# How Should a Minibinder Meet a Hydrogenase Maturation Factor?

The target is a hydrogenase maturation factor from the Terrabacteria group.

Target sequence: MCLGIPARIISERNDNDMAQVDILGVTRWVSLHMVPNAKVGDHVLVHAGFALEVISEEFARETLDLLREGGLIEDEAGELQAEPAS

Starting binder, 66 residues: SKEILDRLIRYVEYLMRRVKKLIKQLEAKRAAGDASDMDEMILAILRRWYKDKERYRDEFEAKRDQ

This is the structural model for those sequences.
């Protein structure tokens, strides 16, 4: 996703700084290289397989709502209808 | 709608500010001789992503103004 997508860290990082995150109900491996202080339960912005920044739960929720309303979530997950508000 | 497009534009501008900050942090690390190969790869990714965000912002603005 070109706009960065909120995710929640659901596993401890491994020896390669990789951890599992939950993105829209799908588990993905991402690198925590850029966020060395991130912990299980934290929300992060993800792009290109990297967590770029720790964000608040509120910001994550608001951002996901915006992406859904804008019709952009379908491009990443293929689970939502592509009818953005006009 | 115009409201949703305005919110998307603000989000893209937020992302551009945060990405620019990360790019500057990595550039400083490189200048100090401390950048790893991973840091260099991430820097290239962030620079491309910043340009993509400029395009998205322009496209959202064009749609809003139609």
């Amino acid at each position: 996703m070109c706009l960065g997508i909120p995710a929640r860290i659901i596993s401890e990082r491994n020896d390669n700084d990789m951890a599992q995150v939950d993105i829209l109900g799908v588990t993905r491996w991402v690198s925590l290289h850029m966020v060395p202080n991130a912990k299980v339960g934290d929300h992060v912005l993800v792009h290109a397989g990297f967590a770029l920044e720790v964000i608040s739960e509120e910001f994550a929720r608001e951002t996901l709502d915006l992406l859904r309303e804008g019709g952009l979530i379908e491009d990443e997950a293929g689970e939502l209808q592509a009818e953005p508000a006009s | 709608s115009k409201e949703i497009l305005d919110r998307l534009i603000r989000y893209v501008e937020y992302l551009m500010r945060r990405v620019k900050k990360l790019i500057k942090q990595l550039e400083a690390k490189r200048a100090a001789g401390d950048a790893s190969d991973m840091d260099e790869m991430i820097l290239a990714i962030l620079r491309r992503w910043y340009k993509d965000k400029e395009r998205y912002r322009d496209e959202f603005e064009a749609k809003r103004d139609q």

Everything said here about structure or binding comes from a computer model's prediction; nothing was measured at the bench.

## I4L

The starting design is the first incumbent. Near the beginning of its helix 1, I4 rests against the target's E69 and A85. What happens if the side chain keeps its size but changes its branching, as in I4L?

The mutation is predicted to be neutral, so I4 stays. L4 still meets E69 and exchanges A85 for G70. Leucine and isoleucine are equally large and equally greasy, which probably explains why so little changes.

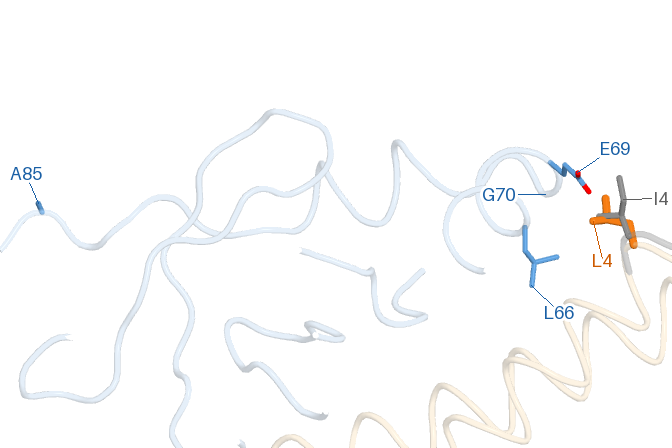
Close-up of I4L, with the old side chain in gray, the new one in orange and the target's residues, including E69, G70 and A85, in blue. Here and below, any dashes link polar atoms that lie close in one sampled model; a bond that most other predictions lack is treated as absent in the text.

## I45M

On the binder's helix 2, I45 sits against the target's F50. Would a longer, unbranched side chain serve better there, as in I45M?

The variant is a better predicted binder, and M45 is carried forward. The new side chain touches H47 and A48 as well as F50, while the binder's W49 gives up a hydrogen bond to H47. Methionine's length and flexibility likely let it cover more of this surface.

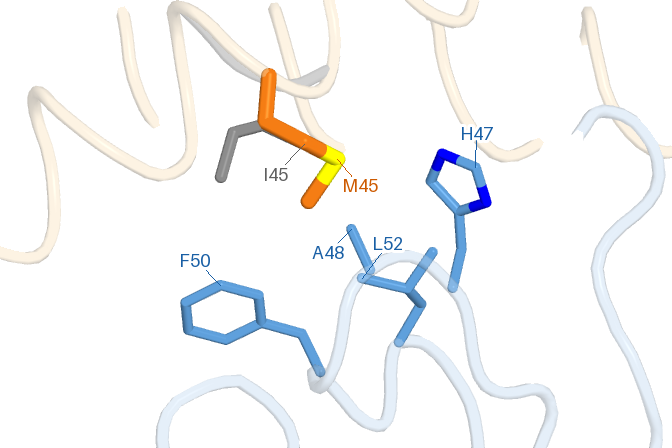
Close-up of I45M with the target's H47, A48, F50 and L52.

## L22F

L22, on helix 1, lies against the target's M34 and L52. Both neighbors are nonpolar, so should a large aromatic ring feel at home in L22F?

The mutation is expected to hurt, and L22 remains. F22 reaches the same two residues, yet its surroundings shift: the binder's L26 loses M34 and L46 loses L52, although W49 regains its hydrogen bond to H47. The likely problem is bulk, with the larger ring disturbing its neighbors.

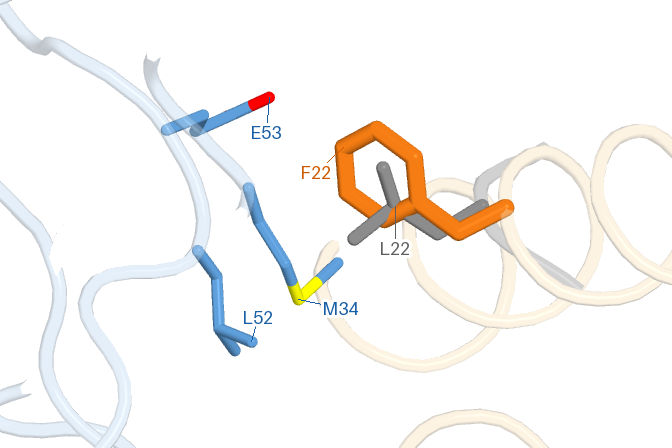
Close-up of L22F with the target's M34, L52 and E53.

## V12L

V12, on helix 1, only grazes the target's L3. Can one extra carbon matter at such a lightly used position, in V12L?

Predicted affinity is far lower, and V12 is kept. L12 grazes L3 just as its predecessor does. The visible change is at the binder's W49, which loses L3, G4 and L52. Perhaps the added size pushes the packing out of register, but the contacts alone do not account for so large a drop.

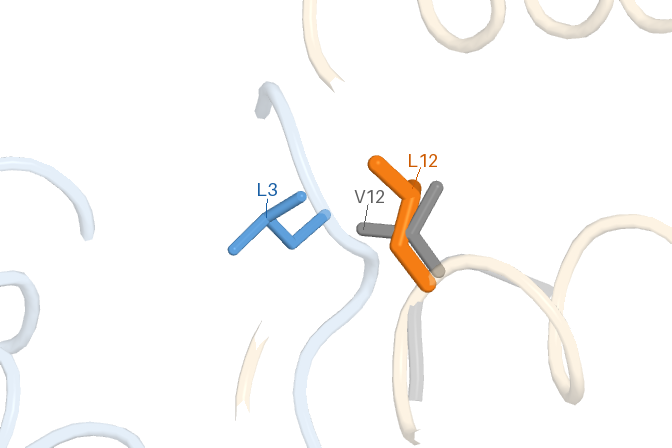
Close-up of V12L with the target's L3.

## I42A

I42, on helix 2, touches three target residues: H33, M34 and F50. How much is lost when most of that side chain is removed, as in I42A?

The predicted effect is neutral, and the incumbent keeps I42. A42 still meets M34 and F50 but no longer H33. Contacts from the binder's L22 and L26 to M34, and from L46 to L52, also disappear. Such losses would normally suggest harm, so the contacts do not explain this result.

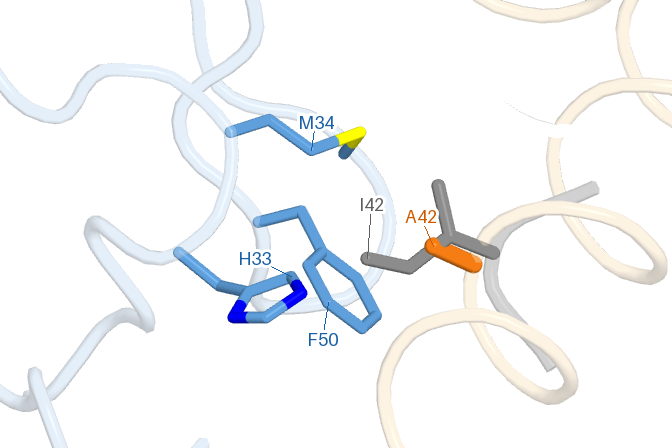
Close-up of I42A with the target's H33, M34 and F50.

## Y11H and D52F

This variant carries two mutations. Y11, on helix 1, lies among the target's L3, F59, T63 and L66, and its side chain hydrogen-bonds to the backbone of L3 and G4. D52, on helix 2, scarcely meets M1. What do Y11H and D52F do together?

The pair makes a poorer predicted binder, and neither mutation is kept. H11 holds the same nonpolar neighbors but loses the hydrogen bonds, and F52 finds no lasting partner on the target. Histidine is smaller and more polar than tyrosine, a plausible handicap in this greasy setting, though the pairing leaves the blame unassigned.

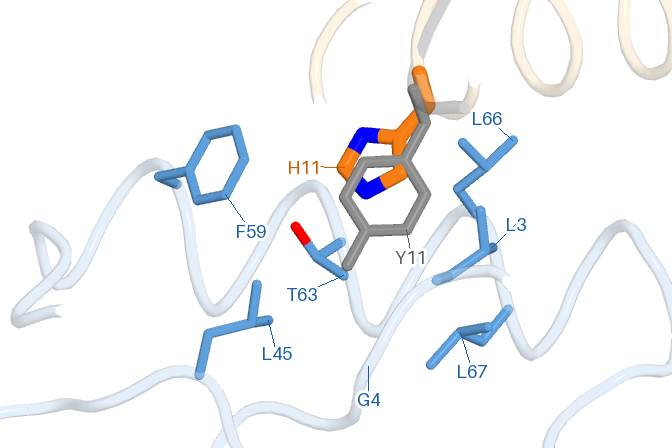
Close-up of Y11H with the target's L3, G4, F59, T63 and L66 among the residues drawn.

## Y14A and D52Y

Again two mutations arrive together. Y14, on helix 1, sits against the target's F59, while D52 has only its faint brush with M1. If Y14A removes one ring and D52Y adds another, does the exchange balance?

It does not: the predicted effect is negative, and the incumbent is unchanged. A14 has no stable contact with the target, whereas Y52 now rests on M1. Losing the aromatic surface beside F59 may cost more than the M1 contact returns, but the two effects cannot be separated here.

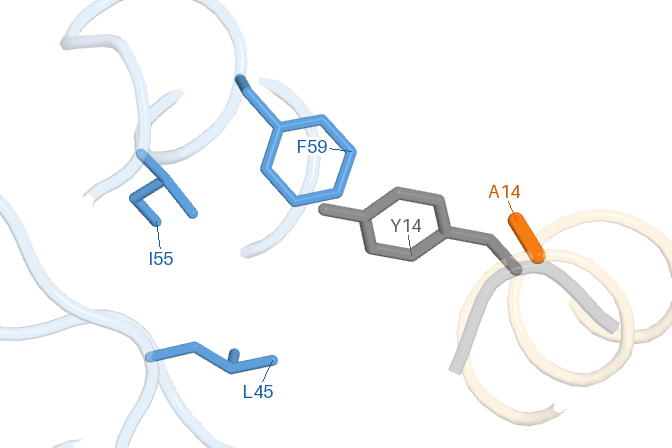
Close-up of Y14A with the target's L45, I55 and F59.

## R18V

On helix 1, R18 forms a salt bridge with the target's E53. Is a charged pair worth more than a compact greasy side chain, as in R18V?

The variant is a better predicted binder, so V18 joins M45 in the incumbent. V18 touches L52 and E53, and the binder's K21 takes over the salt bridge to E53. Y14 gains L45 and W49 gains A48, while M45 retreats to F50 alone. A likely reason is that the charge on E53 is still answered, with a nonpolar side chain now beside L52.

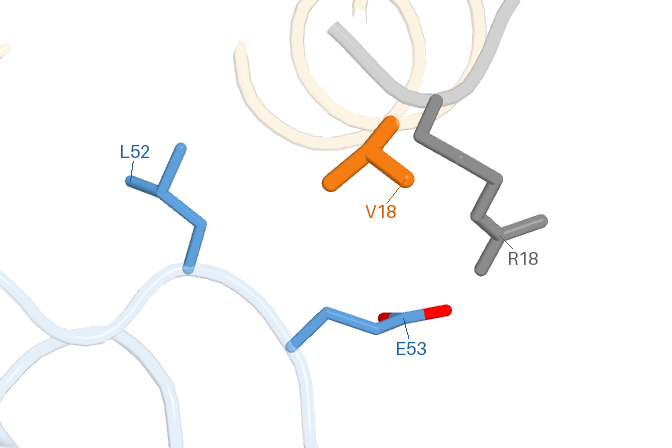
Close-up of R18V with the target's L52 and E53.

## M45Y

M45 currently rests against the target's F50. What would a ring with a hydroxyl group add on this part of helix 2, in M45Y?

Predicted affinity is lower, and M45 stays. Y45 gains a hydrogen bond to H47 and touches H47 and A48, but leaves F50. The binder's W49 also loses A48 and F50. Tyrosine is bulkier and more rigid than methionine, so it may crowd the tryptophan; the extra hydrogen bond evidently does not compensate.

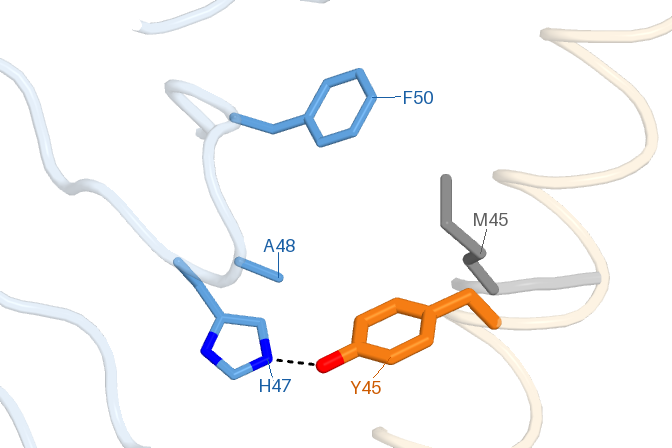
Close-up of M45Y with the target's H47, A48 and F50.

## Y14M and W49N

Here Y14, which touches the target's L45 and F59 from helix 1, becomes methionine. At the same time W49, which covers H47, A48 and F50 from helix 2, becomes asparagine. Can Y14M and W49N preserve the interface between them?

The combination is predicted to be deleterious, and both old residues remain. M14 keeps L45 and F59. N49 keeps only H47, adding a hydrogen bond to it, while M45 picks up A48. The loss of tryptophan's broad nonpolar surface is a reasonable suspect, but no variant tests W49N by itself.

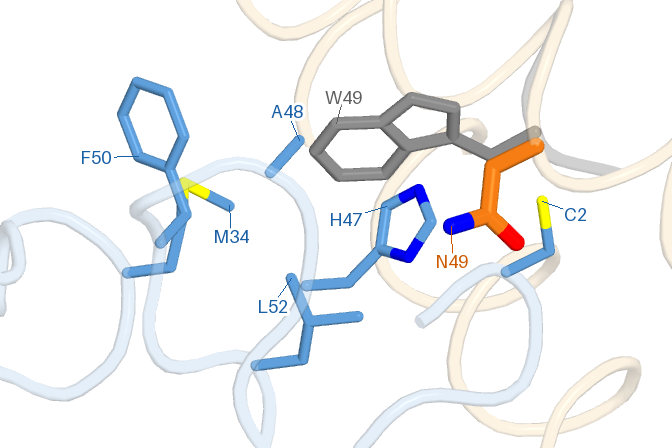
Close-up of W49N with the target's M34, H47, A48, F50 and L52 among the residues drawn.

## Y11W

Y11 lies against the target's L3, F59, T63 and L66 and hydrogen-bonds to the backbone of G4. Would the larger ring system of tryptophan fill this region better, in Y11W?

The mutation is expected to hurt, and Y11 stays. W11 meets L3, G4, T63, L66 and L67, but loses F59 and the hydrogen bond. The binder's K53 also drops its hydrogen bond to the backbone of C2. Tryptophan's extra size probably suits this space poorly.

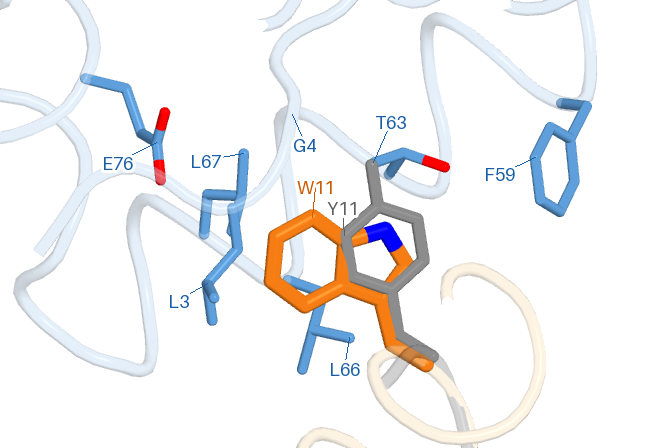
Close-up of Y11W with the target's L3, G4, F59, T63, L66 and L67 among the residues drawn.

## L15R

L15, on helix 1, sits against the target's L3. What follows from placing a long, positively charged side chain there, as in L15R?

Predicted affinity is much lower, and L15 is retained. R15 hydrogen-bonds to the backbone of L3 and lies along L45. Nearby, Y14 loses L45, V18 loses L52 and K21 loses its salt bridge with E53. A bulky charge among nonpolar side chains is the probable difficulty.

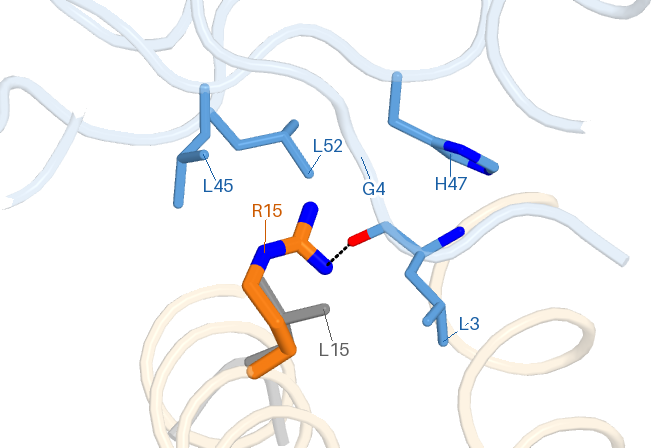
Close-up of L15R with the target's L3, G4, L45, H47 and L52.

## V18A

V18 touches the target's L52 and E53. How much of it is needed, if V18A trims the side chain to a single carbon?

The variant is predicted to be neutral, so V18 remains. A18 has only a marginal contact with E53, and K21's salt bridge to that residue is gone. The extra bulk of valine therefore seems to matter little here, although the lost contacts would have suggested otherwise.

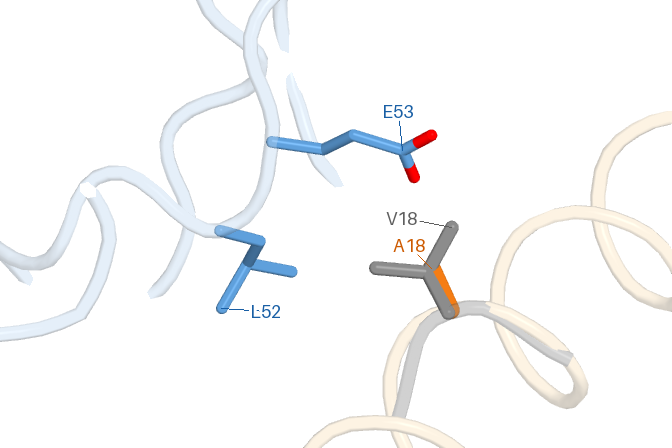
Close-up of V18A with the target's L52 and E53.

## I4V

I4 now rests on the target's E69 alone. Does shortening it by one carbon, in I4V, make any difference?

The predicted effect is neutral, and I4 is kept. V4 still meets E69, while the binder's W49 gains M34. Valine is nearly as greasy as isoleucine and only slightly smaller, which probably makes the two interchangeable at this spot.

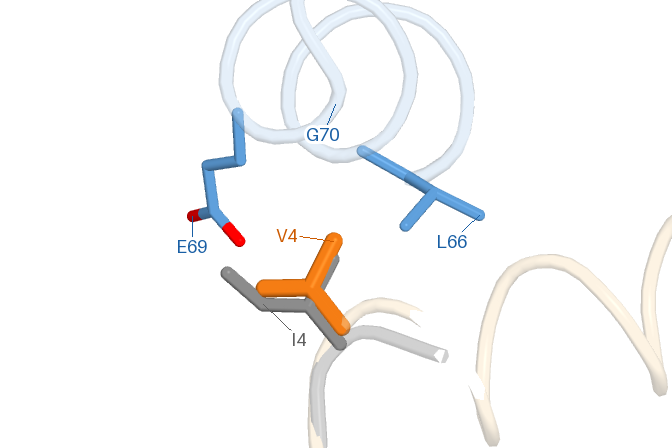
Close-up of I4V with the target's L66, E69 and G70.

## L15N

L15 still sits against the target's L3. What if its replacement is polar but compact and uncharged, as in L15N?

The mutation is expected to help, and N15 joins M45 and V18 in the incumbent. N15 keeps L3 and adds a side-chain hydrogen bond to the backbone of G4, while V12 makes a fuller contact with L3. Asparagine is small enough to stay close and polar enough to bond, which likely accounts for the gain.

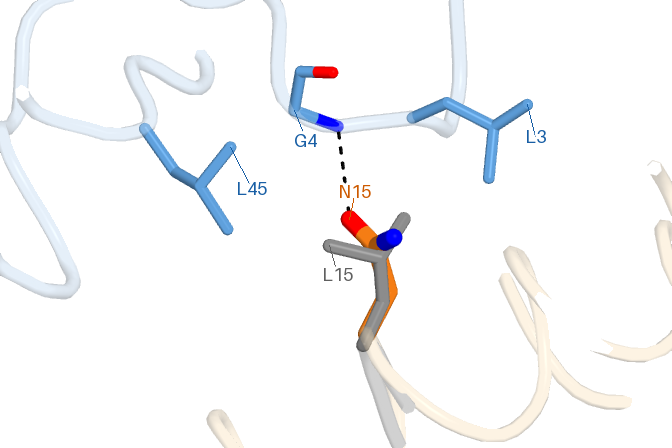
Close-up of L15N with the target's L3, G4 and L45.

## Y11F

Y11 touches the target's L3, F59, T63, L66 and L67, and hydrogen-bonds to the backbone of G4. Y11F removes only the hydroxyl group. How much does that group contribute?

Very little, by this prediction: the variant is neutral, and Y11 stays. F11 loses the hydrogen bond and L66 but gains L45, keeping L3, F59, T63 and L67. The aromatic ring, preserved in both, probably does most of the work.

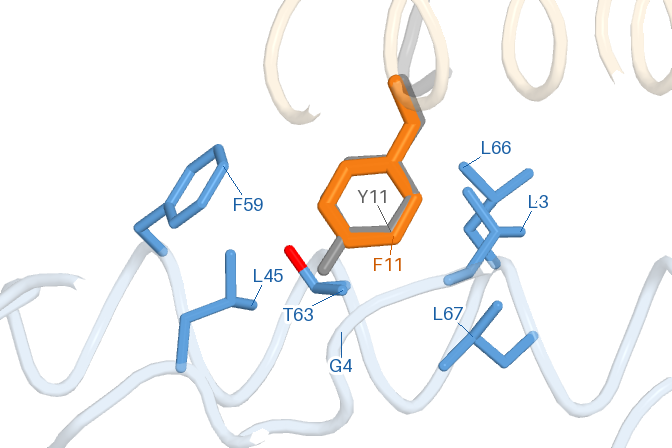
Close-up of Y11F with the target's L3, G4, L45, F59, T63, L66 and L67.

## V19M and L22N

Two helix 1 positions change together. V19 has a faint contact with the target's L52, and L22 lies against M34 and L52. What do a longer side chain at one and a polar one at the other achieve, in V19M and L22N?

The pair is predicted to be beneficial, and both mutations are carried forward. M19 touches H47 and L52. N22 keeps M34 and hydrogen-bonds to the backbone of L52. Added reach and a new polar contact may both contribute, but neither mutation is tested separately.

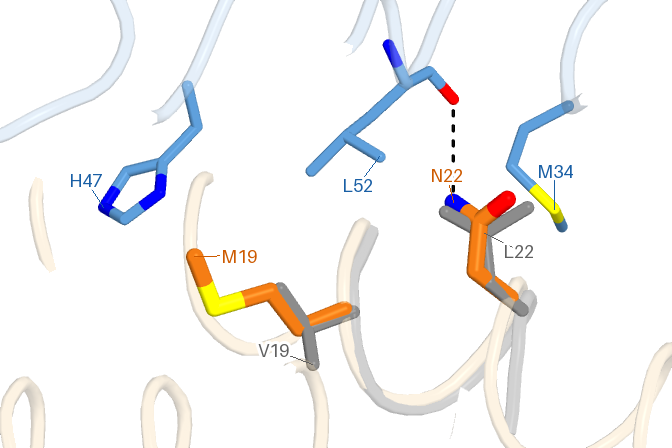
Close-up of L22N and V19M with the target's M34, H47 and L52.

## Y14H and M41E

Y14 sits against the target's L45 and F59, and M41, on helix 2, just reaches F50. Does the interface notice when Y14H and M41E arrive together?

Not appreciably: the predicted effect is neutral, and the incumbent stands. H14 keeps F59, loses L45 and hydrogen-bonds to E53, while K21 loses its salt bridge there. E41 has no stable contact with the target. Histidine's smaller aromatic ring may be an adequate substitute, though a shared result cannot prove it.

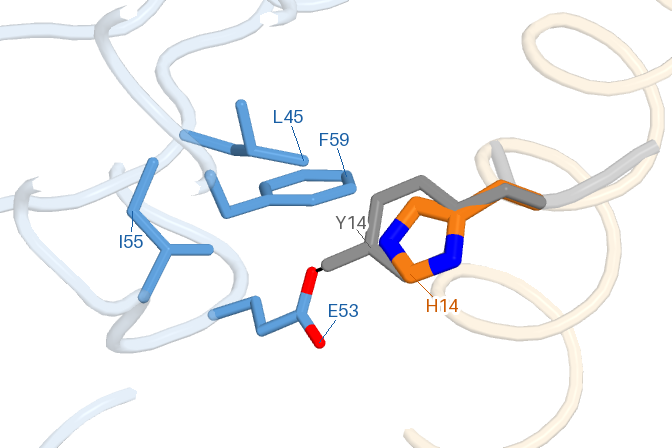
Close-up of Y14H with the target's L45, E53, I55 and F59.

## The design that remains

The overall best carries L15N, R18V, V19M, L22N and I45M. Its predicted affinity is far higher than that of the starting design.

Final binder: SKEILDRLIRYVEYNMRVMKKNIKQLEAKRAAGDASDMDEMILAMLRRWYKDKERYRDEFEAKRDQ

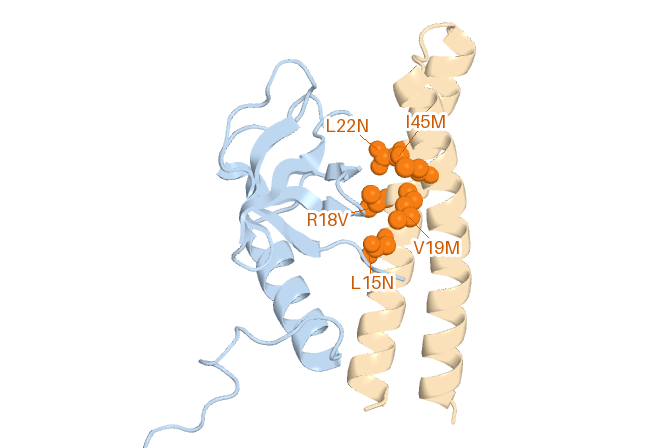
The whole final complex, with the target in pale blue, the binder in pale orange and the side chains that differ from the start as orange spheres.

## What does this target want from a binder?

On helix 1, the predictions favor an aromatic ring at position 11, beside the target's L3, F59 and T63. Tyrosine and phenylalanine serve about equally; tryptophan does worse, as does histidine when paired with D52F. Position 14 also appears to suit a ring near F59, though every test there involved a second mutation.

At position 15, compact asparagine is favored over leucine, and arginine is strongly disfavored. Position 18 prefers a small nonpolar side chain to arginine, with valine and alanine equivalent. Position 12 should stay valine, since leucine is predicted to be very costly. Position 22 does not welcome phenylalanine; asparagine does well there alongside M19, as a pair.

On helix 2, methionine is the best choice seen at position 45, facing F50. W49 covers H47, A48 and F50 and is probably worth keeping, although its replacement was tested only together with Y14M. Positions 4 and 42 are forgiving: each accepts a smaller nonpolar side chain.

Charge belongs where the target can answer it. In the final model, R7 pairs with E69 and K21 with E53, though neither binder residue was varied. The broader advice is to match size closely, use compact polar groups where target backbone is within reach, and avoid forcing bulk or charge into the nonpolar parts of the interface.